Engineer: The target is a putative endonuclease containing a URI domain, from Alphaproteobacteria.

Target sequence: MEREKQGGWVYIMADRYRGTIYVGSTADLAFRMTQHRKGQGSKFCAEYGLTRLVWMELLPTMQEAMDQEKCVKRWRREWKFALIEKGNPNWCDLFDNILN

Starting minibinder: SPEERAREEIERLARTFQKNVARLLRIYLVSAGKSGSDELLQQFVEKVAGQYGAFKRRVADVLAELAARQ

The predicted pose of the binder on its target:
Amino acid sequence: MEREKQGGWVYIMADRYRGTIYVGSTADLAFRMTQHRKGQGSKFCAEYGLTRLVWMELLPTMQEAMDQEKCVKRWRREWKFALIEKGNPNWCDLFDNILN
Amino acid sequence: SPEERAREEIERLARTFQKNVARLLRIYLVSAGKSGSDELLQQFVEKVAGQYGAFKRRVADVLAELAARQ
């Protein structure tokens, strides 16, 4: 019942299994992923070809998503791997999961 | 009431903090199961501190908003 008009997403992009990763946040995940796939999401993702969405979490507000992004992006790689692999052990691209 | 809404929001933020700490703890325990290390424990503590900082900022914002309405 606590669905605000708009929440926020924190997400992780990668180029391949256990590869280079990028942590971001957005109010509109589908639109943001489309930008990333066109190389228009971030300079880092465009430079390293990060087009695979490997993890995401919806939070009740955009401010909480931004705060969580700041926390998670500072984690060491092994902790980000564990976060991803709990629900996505093969680092499958989750983009089709958000296109519905 | 404004006070009741503020309390409810702080309680929700506390539940979110608890969930995040539980997630970090599960990751730590799996990683430390073979041989704990001071380095791994330190990493866990640092991540919990980050989550607590975010929780504290959200609580402070809620209380500031409440105070602004008097």
């Amino acid at each position: 019942m606590e669905r605000e008009k708009q929440g926020g997403w924190v997400y992780i992009m990668a180029d391949r299994y256990r590869g280079t990763i990028y942590v971001g946040s957005t109010a509109d995940l589908a639109f943001r992923m489309t930008q990333h796939r066109k190389g228009q999401g971030s300079k880092f993702c465009a430079e390293y070809g990060l087009t695979r969405l490997v993890w995401m979490e919806l939070l009740p507000t955009m401010q909480e998503a931004m705060d969580q992004e700041k926390c998670v992006k500072r984690w060491r790689r092994e902790w980000k791997f564990a976060l991803i692999e709990k629900g996505n052990p093969n680092w499958c691209d989750l983009f089709d999961n958000i296109l519905n | 009431s404004p006070e009741e809404r503020a309390r409810e929001e702080i309680e929700r933020l506390a539940r979110t903090f608890q969930k995040n700490v539980a997630r970090l703890l599960r990751i730590y325990l799996v990683s430390a199961g073979k041989s704990g290390s001071d380095e791994l424990l330190q990493q866990f503590v640092e991540k919990v501190a980050g989550q607590y900082g975010a929780f504290k900022r959200r609580v402070a914002d809620v209380l500031a908003e409440l105070a602004a309405r008097q």

Analyst: All structures and outcomes here are computed, not measured in experiments.

Engineer: The first step is A54F, on the binder's second helix. How does it fare?

Analyst: It ranks far lower than the start, which remains the baseline. A54 just grazes target D67 and C71, and with phenylalanine no reliable complex is predicted. There may be too little room for an aromatic ring.

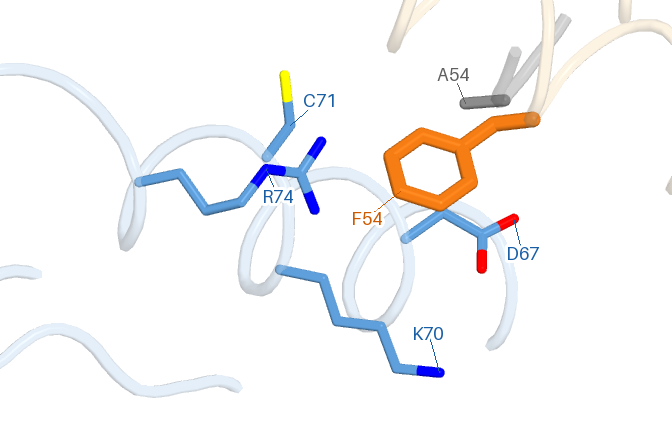
A54F near target D67, K70, C71 and R74, with the old side chain gray, the new one orange and target residues blue. In every panel, a dashed line is a polar contact in that particular model; a bond that most other predictions lack is treated as absent in the text.

Engineer: What about R23H, on the first helix?

Analyst: It is predicted to weaken binding greatly. R23 forms a salt bridge with target E57 and rests against target L83. Histidine, shorter and mostly uncharged, probably cannot do both jobs, and the binder's placement becomes uncertain.

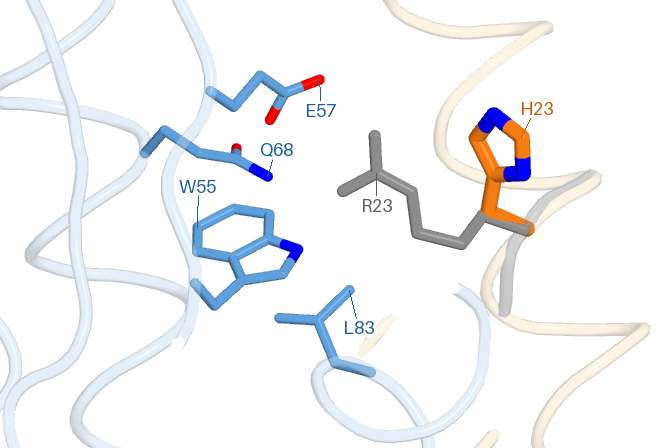
R23H overlaid on the baseline pose, with target W55, E57, Q68 and L83.

Engineer: And K19E, a turn earlier?

Analyst: That ranks far lower, with no dependable binding mode. K19 has no stable partner, so contacts don't explain the loss, though glutamate might be repelled by nearby target E57.

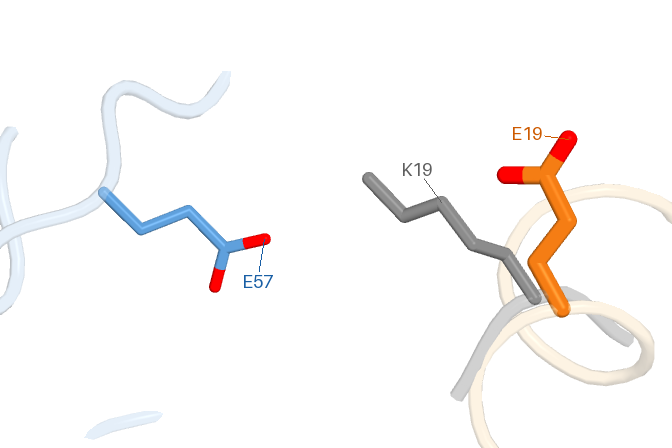
K19E overlaid on the baseline pose, beside target E57.

Engineer: What does N20Q do next door?

Analyst: The modelled interface deteriorates sharply. N20 only brushes target Q68, and the variant cannot be placed reliably. Glutamine keeps the amide but adds a methylene, so the fit here may be tight.

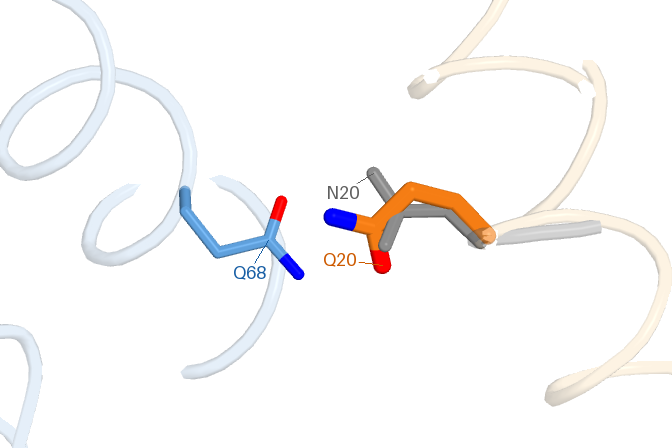
N20Q superimposed on the baseline pose, beside target Q68.

Engineer: How about R12Y, earlier in that helix?

Analyst: It ranks far lower. R12 lies against target P60 and pairs with target E64, while the tyrosine variant has no convincing pose. A neutral ring cannot form that salt bridge, which may be the cost.

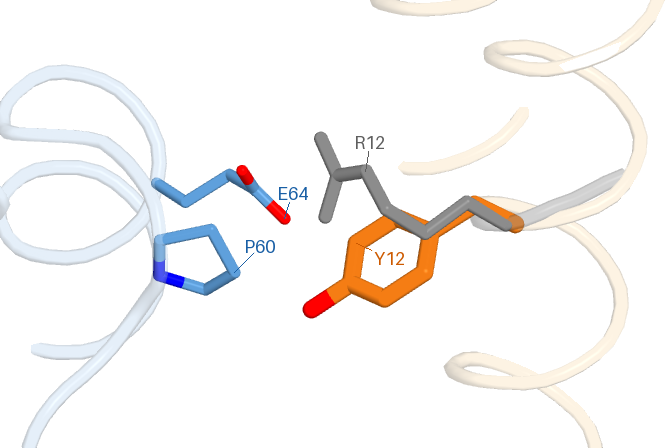
R12Y overlaid on the baseline pose, with target P60 and E64.

Engineer: What happens with Q43Y on the second helix?

Analyst: Predicted binding weakens greatly. Q43 sits against target R76 and W79 and hydrogen-bonds to the tryptophan. The variant's docking is unresolved, perhaps because a bulky, rigid tyrosine cannot reproduce the amide's geometry.

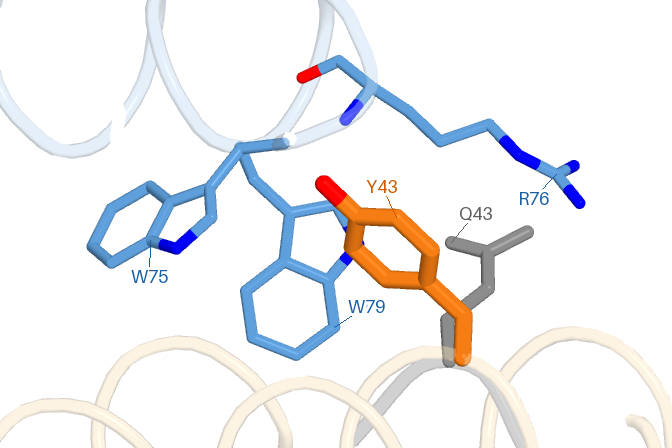
Q43Y superimposed on the baseline pose, with target W75, R76 and W79.

Engineer: And I27V on the first helix?

Analyst: It ranks far lower. I27 nestles against target W79 and A82, and valine yields no trustworthy complex. The two differ by a single carbon, suggesting that this hydrophobic patch needs isoleucine's reach.

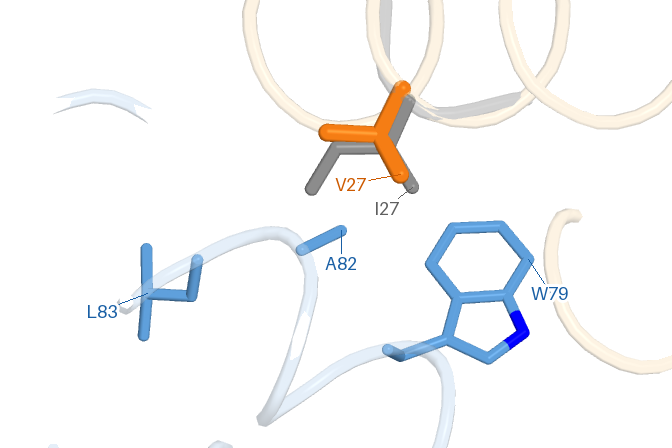
I27V overlaid on the baseline pose, with target W79, A82 and L83.

Engineer: How does K19R compare?

Analyst: The modelled interface deteriorates badly, leaving the binder's position in doubt. Lysine has no lasting contact to explain this. Since arginine keeps the positive charge, charge alone seems not to account for the preference.

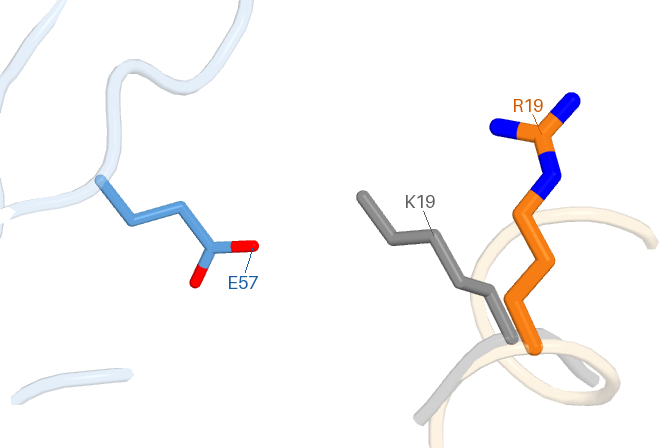
K19R overlaid on the baseline pose, beside target E57.

Engineer: What about Q51L on the second helix?

Analyst: It is predicted to weaken binding severely. Q51 hydrogen-bonds to target Q68 and leans on target C71. Leucine cannot make that bond, which may be why no clear bound arrangement emerges.

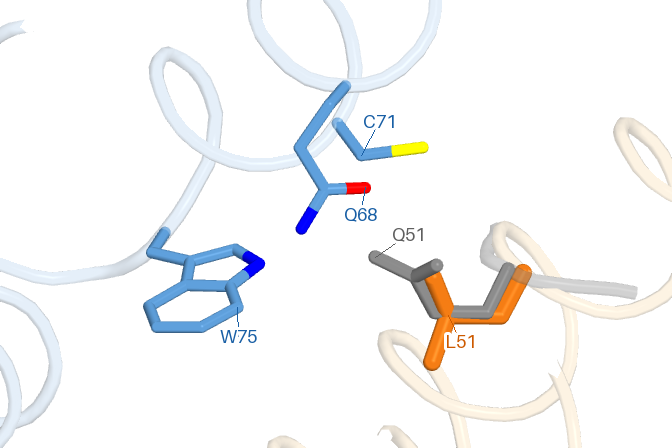
Q51L superimposed on the baseline pose, with target Q68, C71 and W75.

Engineer: Where does R23N land?

Analyst: It ranks far lower, without a credible pose. Asparagine is polar but neutral, and probably too short to replace arginine's contacts with target E57 and L83.

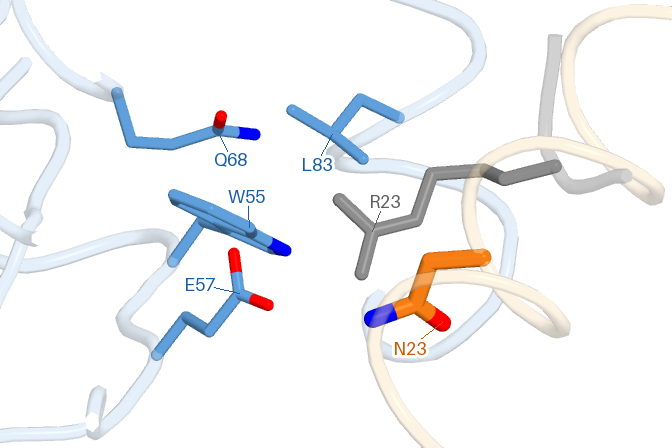
R23N with target W55, E57, Q68 and L83.

Engineer: What does R26E do on the first helix?

Analyst: The modelled interface improves, and this variant becomes the baseline. R26 has no consistent partner, whereas E26 forms a salt bridge with target K86. Binder A54 also settles against target D67. Reversing the charge plausibly turns an unhelpful neighbour of that lysine into an attractive one.

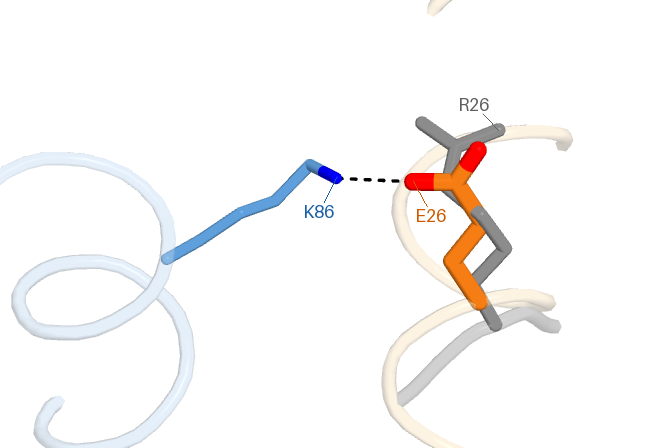
R26E beside target K86.

Engineer: With E26 in place, what about R23L?

Analyst: It ranks far lower. Leucine touches target L83 and K86 but gives up the salt bridge to target E57. Binder Q43 gains contact with target R76, while binder A54 leaves target D67. Hydrophobic packing apparently cannot make up for the charge pair.

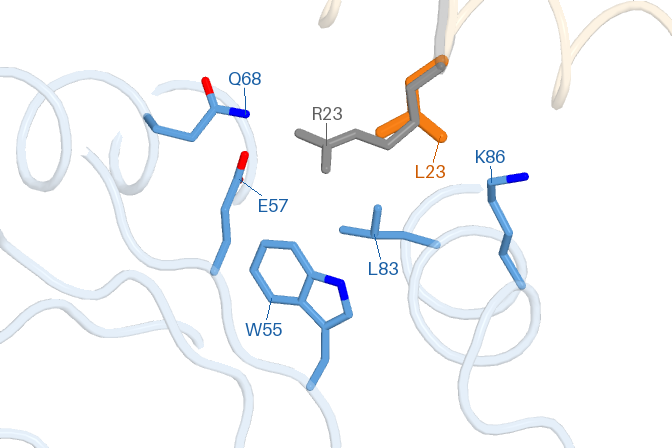
R23L with target W55, E57, Q68, L83 and K86.

Engineer: And K19I?

Analyst: Binding is predicted to weaken greatly, and the complex is uncertain. In this baseline K19 merely skims target E57, too little to explain the result. Acidic, basic and hydrophobic replacements all fare poorly here.

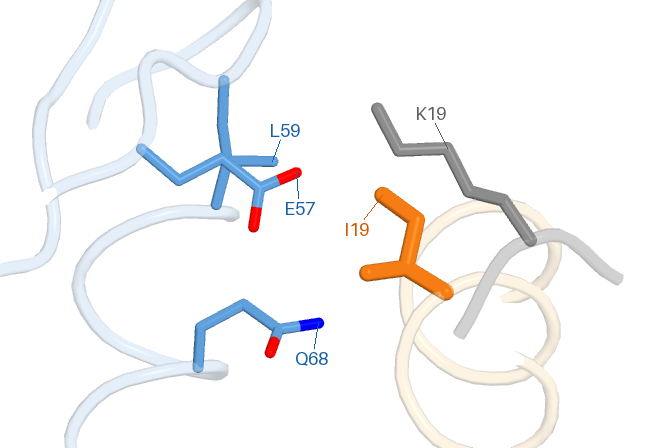
K19I with target E57, L59 and Q68.

Engineer: How does R23Q do?

Analyst: The modelled interface deteriorates sharply, with no reliable placement. Glutamine is longer than asparagine but still neutral, again suggesting that arginine's charge and reach toward target E57 matter.

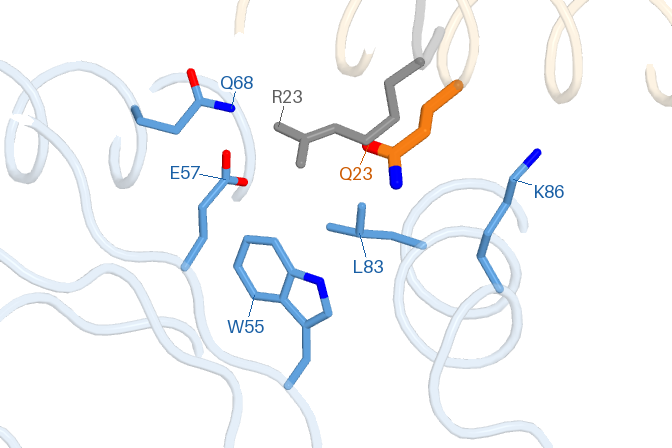
R23Q with target W55, E57, Q68, L83 and K86.

Engineer: What about S31L, late in the first helix?

Analyst: It ranks higher and joins R26E in the baseline. Serine makes no persistent contact, but leucine lies against target E78 and W79, probably extending the hydrophobic cover over the tryptophan. Binder I27 gains contact with target L83, and binder Y28 with target W79. One possible cost is that binder K34 comes near target R18, also positive.

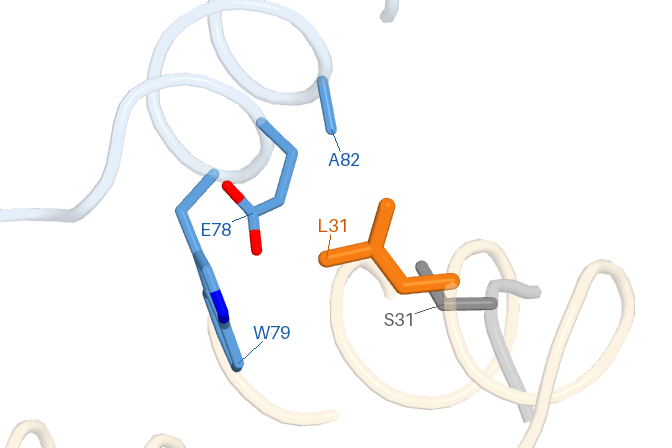
S31L with target E78, W79 and A82.

Engineer: What follows from Q43R?

Analyst: It is predicted to weaken binding greatly. Arginine loses glutamine's packing and hydrogen bond with target W79, and although it still touches target R76, their charges likely repel. Other contacts shift too: binder R12 trades target P60 and E64 for D67, binder R15 and T16 pick up target E64 and D67 respectively, and binder K47 leaves target W75.

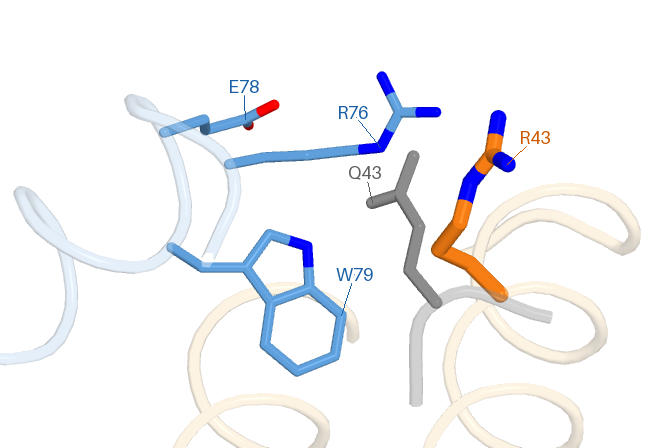
Q43R with target R76, E78 and W79.

Engineer: And K47N, a turn along the second helix?

Analyst: The modelled interface improves, so the mutation enters the baseline. Lysine contacts target W75 and W79, while asparagine keeps only W75, and binder Q51 gains packing against target C71. A compact, neutral side chain may fit more easily and avoid positive charge near target R76, though the contacts don't settle the cause.

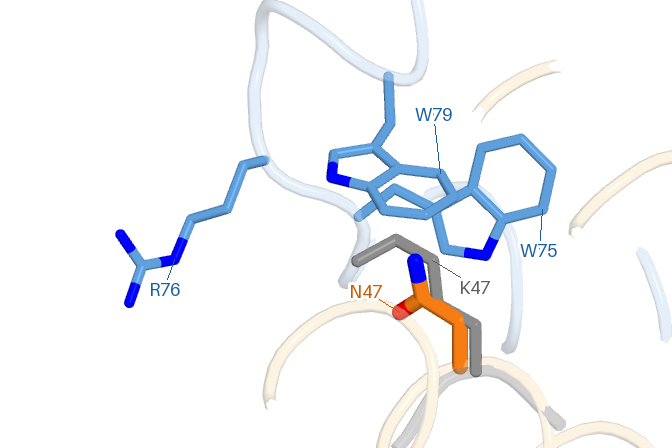
K47N with target W75, R76 and W79.

Engineer: From there, what does N47M do?

Analyst: It ranks far lower. Methionine reaches both target W75 and W79, as lysine does. Binder A54 loses target D67, and binder R58 shifts its packing from target E64 to D67. A longer side chain here may disturb how the second helix sits.

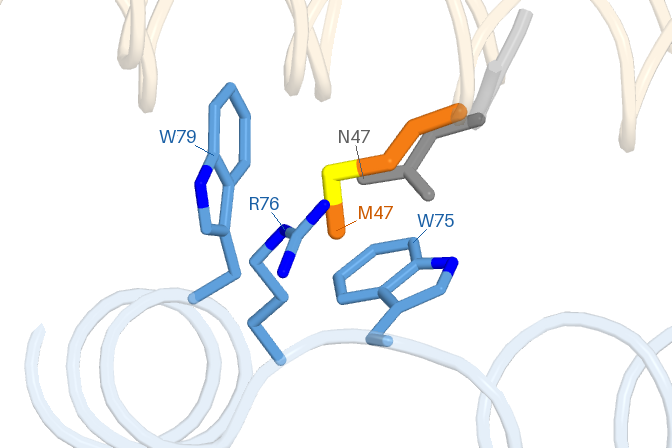
N47M with target W75, R76 and W79.

Engineer: Which design is best overall?

Analyst: R26E+S31L+K47N, which ranks far higher than the start and has a confidently predicted interface.

Its sequence: SPEERAREEIERLARTFQKNVARLLEIYLVLAGKSGSDELLQQFVENVAGQYGAFKRRVADVLAELAARQ

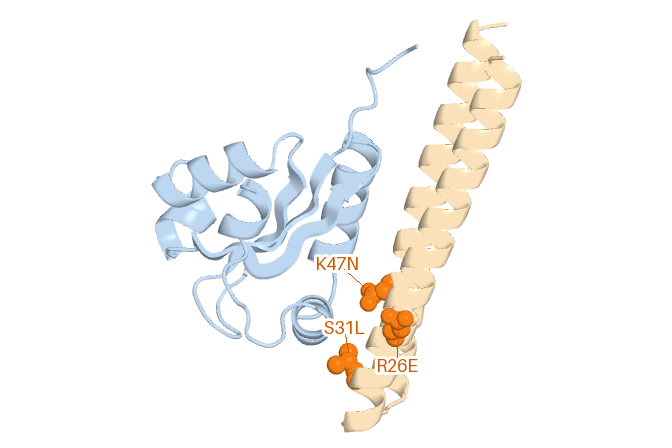
The whole final complex, with the target pale blue, the binder pale orange and the side chains of R26E+S31L+K47N as orange spheres.

Engineer: So what does this target want from a binder?

Analyst: The predictions favor hydrophobic cover around target W75 and W79, supplied by binder L24, I27, Y28, L31, L40 and F44. Around it they favor complementary charges: binder R12, R23 and R58 pair with target E64, E57 and D67, and binder E9 and E26 with target K5 and K86. Amides suit the second helix, where Q43 and Q51 hydrogen-bond to target W79 and Q68, and the short N47 meets target W75.

On the binder, they disfavor replacing R12 or R23, shortening I27, losing those hydrogen bonds, adding positive charge at 43, or putting larger side chains at 20, 47 or 54. They also favor keeping K19, so a position with little visible contact is not necessarily free to change.